# Nanobody mutations against a CarD family regulator

The target is a CarD family transcriptional regulator from Eubacteriales, possibly a single domain of it.

Target sequence: MFHVGDYIVYGSNGICRVEEITHPDIAGIDEDKLYYVLVPEKTRDSRLFCPTDNSRVVLRSVITADEAAALMEEVKEIEPLQVESERMRDDSYKKAMKSCDLRQCVKVIKALLIRKEERESHGKKVTVTDERYMKLAEEGLYSELSLVMGKDREEIKEKFLDYCKQ

Starting nanobody (the binder and first template, numbered sequentially): QVQLVESGGGLVQAGDSLRLSCAASGRTSDIKSMGWFRQAPGKERERVASILLSRGTTDYADSVKGRFTISRDNAKRTLYLQMNTLKPEDTAVYYCAALLRSLTLYWGQGTQVTVSS

Folding the sequences together gives this model.
């Protein structure tokens, strides 16, 4: 159970802060259920209502600063996401991103960096699909690391990419 | 994403009427319910009136029953609040809200209603 003031990750909504735990007086919401009232970091003028008994969407605490530091130290050792075939590529990335797990984000980014270099070495451009997954994975990873480590996103990105090249 | 813009607020005398409007734009097809809330200085935001879009069911706070009427023009994507027999205690910033089927709630910027005695 989360508490007021907690930072959490709520599926594709990303990082939210728990503003309140209540029975909302909003038409269309079941007043008998207890809800987390979540404020998304991206759209602080909106509210999300998540039942406290949610089991459908990933809902987890943001990682700790120590866990973030440990993850950054592990980056060079984390293997790129393995894709069995080109046909399975999209589903593999989608599944990894849906987990909301930062190690999966690292795996996706590393796989996409390798694929980008291979394509550029043959005079090819990055696909629209690859760009989309890269953007999603980077947003998920850098936003959470930036929040919990208290550092600028560009600093996080620079350091992360440095580790990827080792 | 849904944007909400309120209008129609102002300064009126007790006993007067006002009609508030809320224009909705963006991905409005996913809206499950809409409502009006108000917040007086130093007080918590409170529900004034609501409407469920599926059946048009309305509900009102006890303090405004019989005086306020919520309605919607689907063609114009506009929500209205007709406020009759206004009292000084109705003085507040009035906010339009829309709840999506995803349980995301959006607010408008608010419109000031001031009722002098």
């Amino acid at each position: 159970m989360f508490h007021v003031g907690d930072y959490i990750v709520y599926g594709s909504n990303g990082i939210c802060r728990v503003e309140e735990i209540t029975h909302p007086d909003i038409a269309g919401i079941d007043e008998d259920k207890l809800y987390y009232v979540l404020v998304p970091e991206k759209t602080r003028d909106s509210r999300l209502f998540c039942p406290t008994d949610n089991s459908r969407v990933v809902l987890r605490s943001v990682i700790t600063a120590d866990e973030a530091a440990a993850l950054m130290e592990e980056v060079k050792e984390i293997e790129p996401l393995q894709v069995e075939s080109e046909r399975m590529r999209d589903d593999s990335y989608k599944k990894a991103m849906k987990s909301c797990d930062l190690r999966q984000c690292v795996k996706v980014i590393k796989a996409l960096l390798i694929r980008k270099e291979e394509r550029e070495s043959h005079g090819k451009k990055v696909t629209v699909t690859d760009e989309r997954y890269m953007k999603l994975a980077e947003e998920g990873l850098y936003s959470e690391l930036s929040l919990v480590m208290g550092k600028d996103r560009e600093e996080i990105k620079e350091k992360f990419l440095d580790y990827c090249k080792q | 994403q849904v944007q909400l813009v309120e209008s129609g607020g102002g300064l009126v005398q007790a006993g007067d009427s006002l009609r508030l409007s809320c224009a909705a734009s963006g991905r409005t097809s996913d809206i499950k319910s809409m409502g009006w809330f108000r917040q007086a200085p130093g007080k918590e935001r409170e529900r004034v009136a609501s409407i469920l879009l599926s059946r048009g069911t309305t509900d009102y706070a006890d303090s405004v029953k019989g005086r306020f009427t919520i309605s919607r023009d689907n063609a114009k994507r506009t929500l209205y609040l007709q406020m009759n027999t206004l009292k000084p205690e109705d003085t507040a910033v009035y906010y339009c809200a829309a709840l999506l089927r995803s349980l995301t709630l959006y607010w408008g910027q608010g419109t000031q209603v001031t009722v002098s005695s």

All structures and binding effects here are computed estimates that only experiments could confirm.

## CDR3 against the target's loop and strand

The first mutant is L99T. In the template, CDR3 residue L99 packs against the target's loop residues I26, G28 and I29 and its strand residue F49. Following L99T, the target is predicted to be bound far worse than by the template, and no reliable pose emerges. Threonine is shorter and more polar than leucine, so it probably covers this hydrophobic patch poorly.

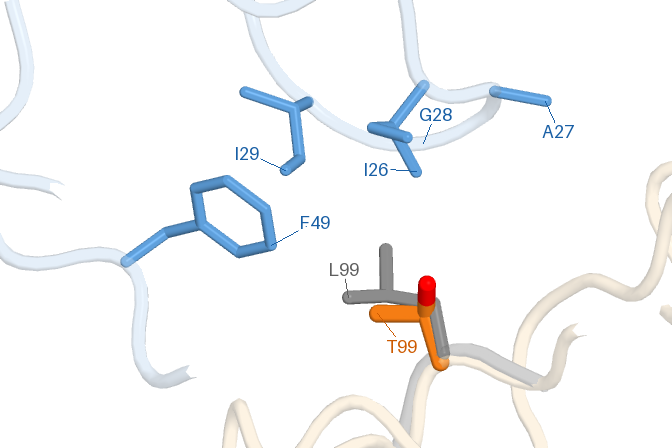
L99T overlaid on the template's pose near target I26, G28, I29 and F49, with the old side chain gray, the new one orange and target residues blue. In every panel, a dashed line is a polar contact in that particular model; the discussion ignores those that don't recur across predictions.

L103R changes a CDR3 residue whose backbone hydrogen-bonds to that of target F49. Predicted engagement of the target wanes. R103 keeps that bond, adds another to the F49 backbone and packs against target F49 and P51. These gains do not explain the decline, although confining a flexible, charged side chain beside nonpolar residues may carry a cost.

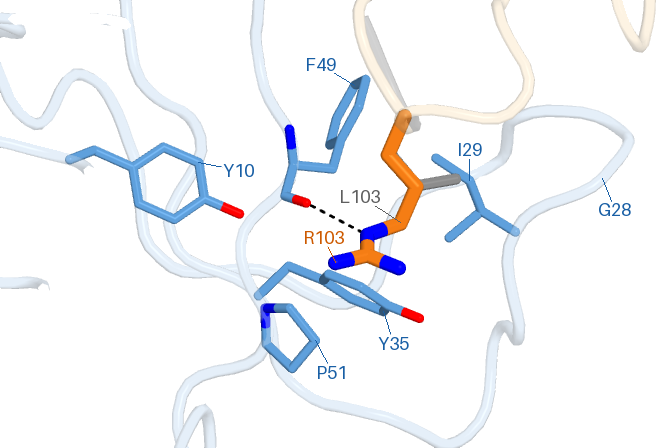
L103R with target Y35, F49 and P51.

L99F/T104K pairs the leucine on the hydrophobic patch with CDR3 residue T104, which rests against target L48. Much of the predicted affinity is lost, and the model cannot place the binder with confidence. A rigid phenyl ring may fit poorly where leucine sits, but its effect cannot be separated from the lysine's.

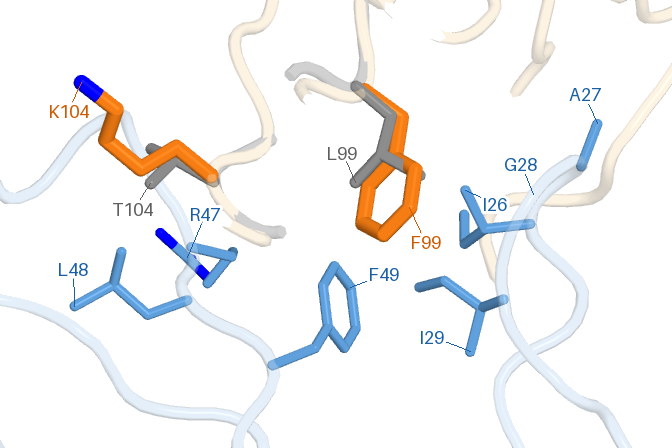
L99F/T104K overlaid on the template's pose near target I26, I29, L48 and F49.

L99M puts methionine in place of the leucine touching target I26, G28, I29 and F49. The computed verdict is that it strongly destabilizes binding, leaving no dependable pose. Methionine is hydrophobic and similar in size, but unbranched and more flexible. This suggests that the site needs leucine's shape as well as its nonpolar character.

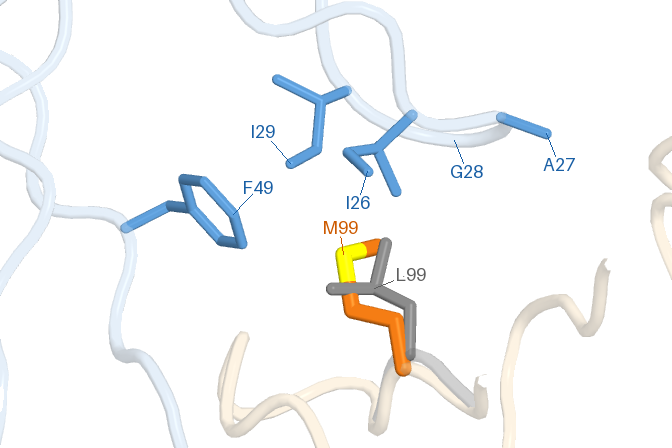
L99M overlaid on the template's pose near target I26, G28, I29 and F49.

## CDR1, CDR2 and the CDR3 contacts

S33G/L52I alters two residues that pack against target A27: S33 in CDR1, which also hydrogen-bonds to the A27 backbone, and L52 in CDR2. The mutant is expected to bind far worse than the template, and its position is uncertain. Glycine removes the hydroxyl and loosens the backbone, while isoleucine moves the side-chain branch inward. Either could disturb the fit around A27.

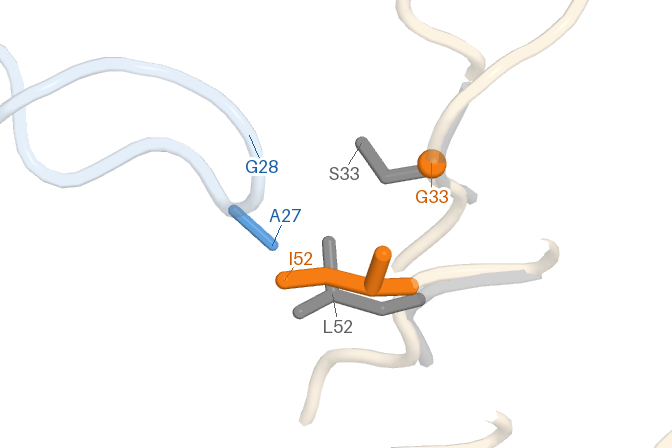
S33G/L52I with target A27 and G28.

In L103A/T104W, the original residues supply a backbone bond to target F49 and packing against target L48, respectively. Modelled engagement falls sharply, with no convincing pose. Alanine can still make backbone bonds, so the cause may be the missing leucine side chain, crowding by tryptophan, or both.

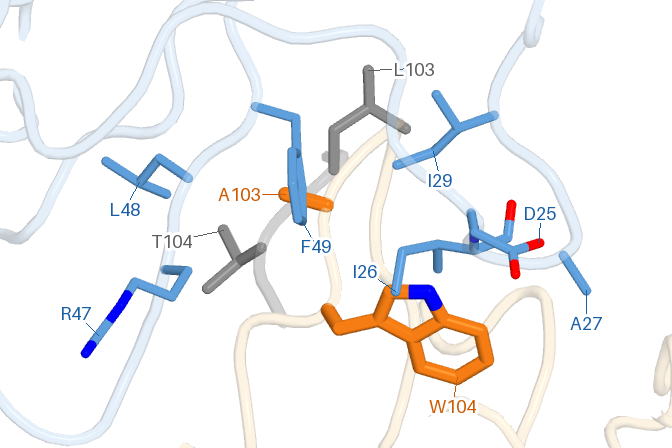
L103A/T104W overlaid on the template's pose near target R47, L48 and F49.

K32L/R101Y replaces CDR1 residue K32, which packs against target G28 and hydrogen-bonds to its backbone, and CDR3 residue R101, which has no persistent target contact. The result is a large loss of predicted affinity and an unresolved pose. Leucine's side chain cannot donate a hydrogen bond, which may matter at G28. However, the pair also removes two positive charges, and R101 could help shape CDR3.

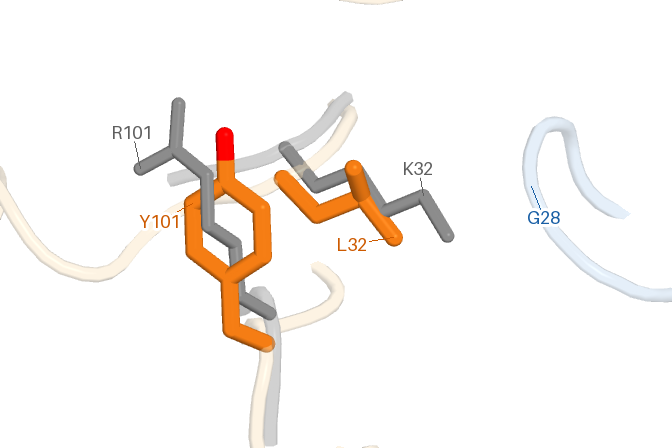
K32L/R101Y with target G28.

L52W/L99Y introduces aromatic rings at the leucine touching target A27 and the leucine on the hydrophobic patch. The pair is predicted to destabilize binding, and the nanobody adopts a different pose. W52 hydrogen-bonds to the backbone of target E77 and packs against E77, E79 and P80, while Y99 touches target P80 and I114. The rings may be too bulky for the original site, and the new contacts apparently do not compensate.

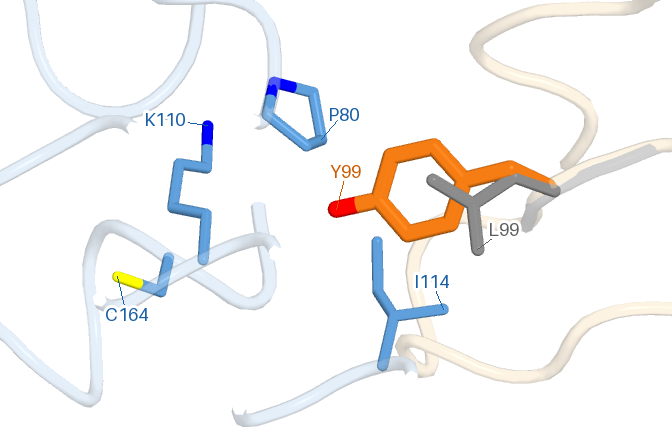
L99Y, with the template overlaid on the mutant's pose, near target P80, K110, I114 and C164.

Y106V changes the CDR3 tyrosine that packs against S46 in the target's strand. The target is predicted to be held far more weakly than by the template, and no trustworthy pose is found. Valine probably lacks the reach and broad surface of the ring, so even a residue with little target contact can matter greatly.

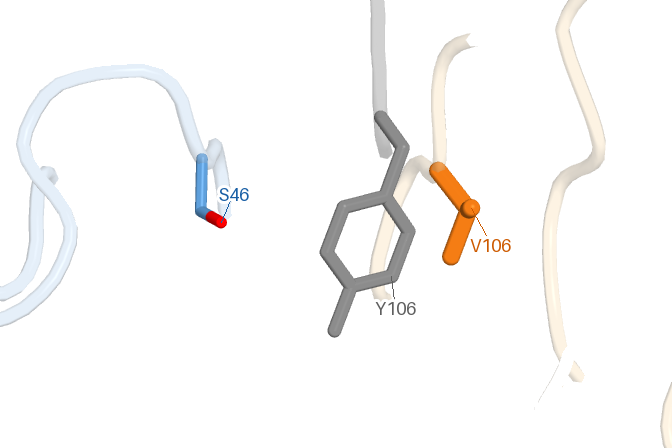
Y106V with target S46.

L52R changes only the CDR2 leucine lying against target A27. Computed engagement drops steeply, and the binder has no well-defined placement. Alanine offers a small nonpolar surface and no countercharge, which likely suits a compact leucine better than a long, charged arginine.

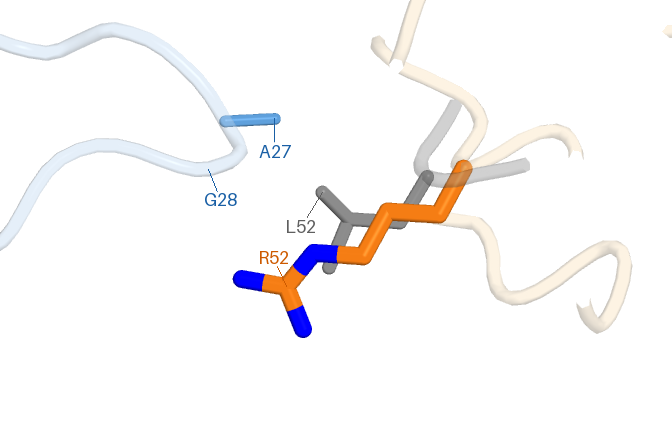
L52R with target A27 and G28.

## CDR3 along the target's strand

L99M/L103E combines methionine at the hydrophobic patch with glutamate at the position whose backbone pairs with target F49. Predicted affinity is greatly reduced, and no reliable pose forms. L99M does this by itself, so the mutant says little about glutamate, except that it provides no rescue.

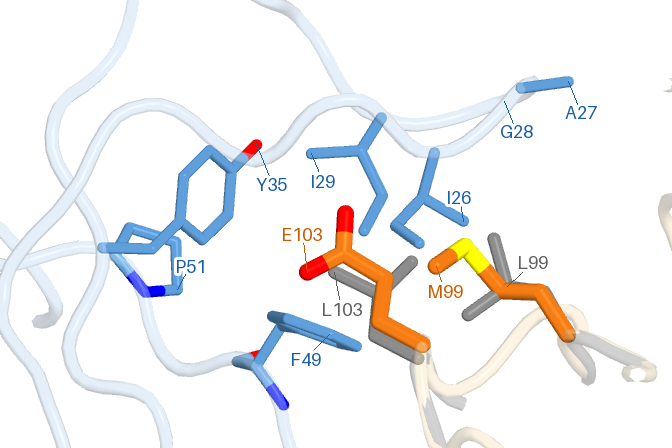
L99M/L103E overlaid on the template's pose near target I26, I29, F49 and P51.

L103D/Y106S alters the residues that meet target F49 through the backbone and target S46 through packing. The modelled effect on binding is strongly destabilizing, with the pose left in doubt. Losing the ring may be enough, as with Y106V. Aspartate also tends to disfavor strand conformations, but its share is unknown.

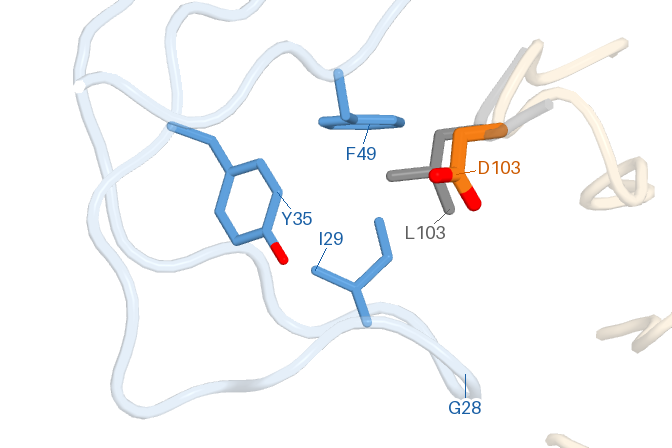
L103D/Y106S, shown at position 103 and overlaid on the template's pose, near target I29, Y35 and F49.

T104R lengthens the side chain that packs against target L48. With this mutation, the target is predicted to be bound better than by the template. R104 retains the L48 contact, adds packing against target S46 and hydrogen-bonds to target N13, T43 and S46. Its aliphatic stem appears to preserve the nonpolar contact while its guanidinium group reaches polar partners too distant for threonine. The earlier lysine at this position came with L99F, so it offers no clean comparison. T104R becomes the template.

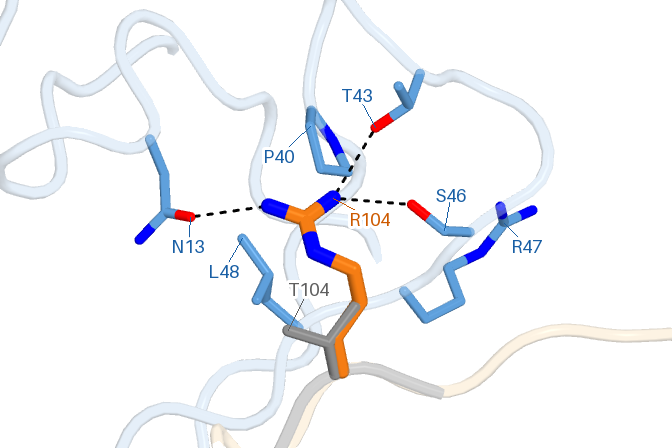
T104R with target N13, T43, S46 and L48.

On this template, Y106R replaces the tyrosine lying against target S46. Predicted engagement weakens greatly, and no pose stands out as credible. Arginine has the length that valine lacks, yet neither works, which points to a need for the aromatic ring. A positive charge near binder R104 and target R47 may be a further burden.

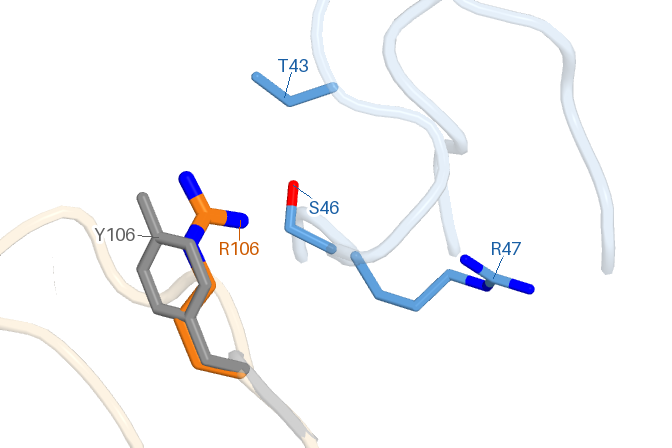
Y106R overlaid on the template's pose near target T43, S46 and R47.

L105I changes a CDR3 residue that packs against target I26 and F49 and shares a backbone hydrogen bond with target R47. Predicted affinity is essentially neither gained nor lost. I105 keeps these contacts and also packs against target R47. Either branched hydrophobic side chain seems able to fill the space while preserving the backbone pairing. With no clear gain, the template keeps L105.

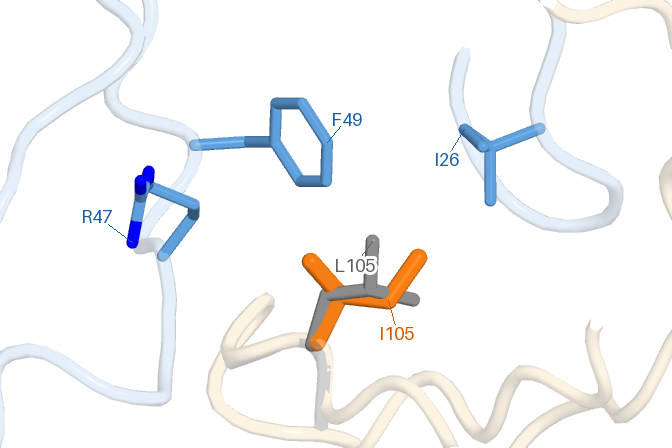
L105I with target I26, R47 and F49.

L99Q/Y106Q puts glutamine in place of both the leucine on the hydrophobic patch and the tyrosine against target S46. The prediction is a strong destabilization of binding. The nanobody moves to another pose, where Q99 hydrogen-bonds to the backbone of target E67 and touches target A70, and Q106 has no lasting contact. Polar amides probably cannot replace the original packing, though the two effects are not separable.

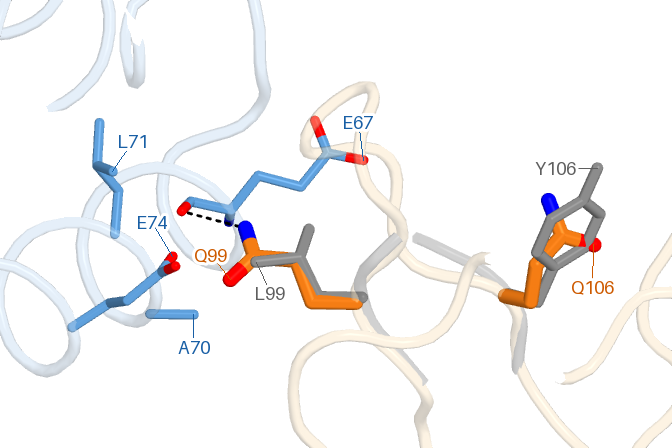
L99Q/Y106Q, with the template overlaid on the mutant's pose, near target E67, A70, L71 and E74.

S33R/R104H changes the serine bonded to the backbone of target A27 and the arginine that engages target N13, T43, S46 and L48. The mutant is expected to bind much worse than the template, and the model settles on no clear pose. Arginine may crowd the space beside A27, while histidine is probably too short to reproduce the bonds of R104. Either could be responsible.

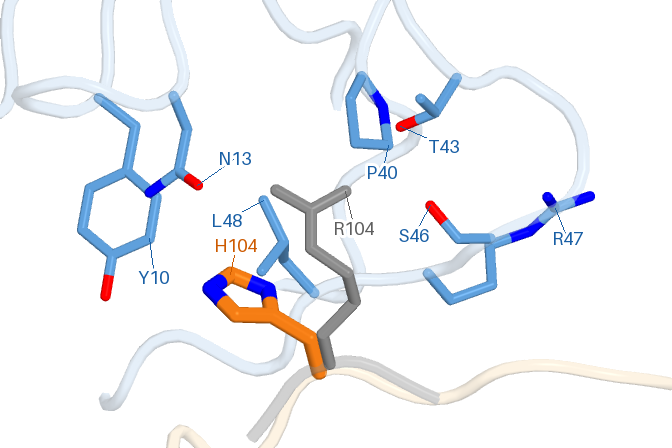
R104H overlaid on the template's pose near target N13, T43, S46 and L48.

## The edges of CDR1 and CDR3

I31L/S102E changes CDR1 residue I31, which has no regular target contact, and CDR3 residue S102, which only grazes target L48. Predicted engagement of the target strengthens. Neither L31 nor E102 makes a persistent contact, and binder L99 stops packing against target F49, so the contacts do not explain the gain. An effect on loop conformation is possible, but neither mutation can be credited alone. Both are carried forward.

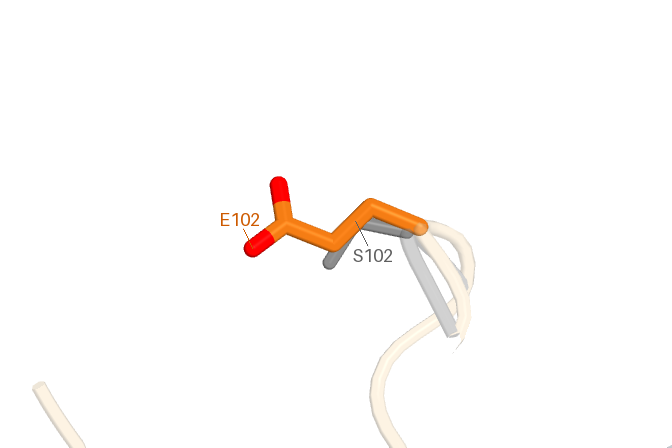
S102E, with no target residue close enough to be drawn.

## The resulting interface

The best design overall is I31L/S102E/T104R. It is predicted to bind far better than the starting nanobody, and its interface is modelled with confidence.

Final sequence: QVQLVESGGGLVQAGDSLRLSCAASGRTSDLKSMGWFRQAPGKERERVASILLSRGTTDYADSVKGRFTISRDNAKRTLYLQMNTLKPEDTAVYYCAALLRELRLYWGQGTQVTVSS

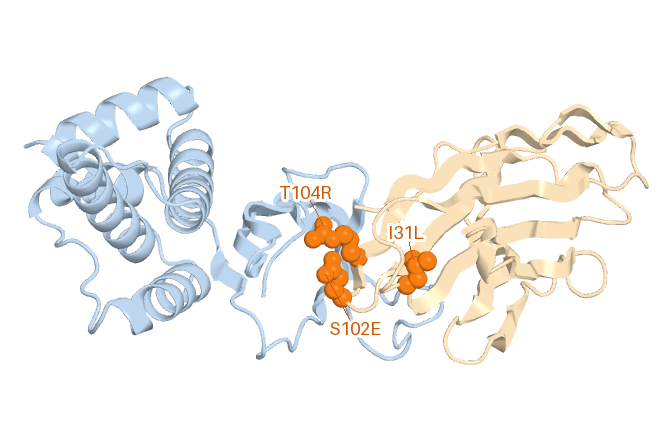
The whole final complex, with the target pale blue, the binder pale orange and the side chains that differ from the start as orange spheres.

The predictions favor a binder that grips both the target's D25 to I29 loop and its S46 to F49 strand segment. At the loop, they favor leucine at binder position 99, finally packed against target G28 and I29. Even the conservative methionine is poorly tolerated there. Binder K32 and S33 hydrogen-bond to the loop's backbone and L52 rests against target A27, although the evidence for keeping K32 and S33 comes only from double mutants. The binder's framework R47, never mutated, forms a salt bridge with target D25.

Along the strand, binder positions 103 and 105 pair through their backbones with target F49 and R47. The predictions prefer leucine to arginine at 103 and accept leucine or isoleucine at 105. They favor arginine at 104, reaching target N13, T43 and S46, and tyrosine at 106. They also favor L31 and E102 as a pair, outside the direct contacts.

The changes to avoid, on these predictions, are replacing L99, removing the ring at 106 and putting arginine at 52 or 103. Extra contacts alone are no guide to predicted affinity: the clearest gain comes from a side chain that keeps its existing packing while reaching nearby polar groups.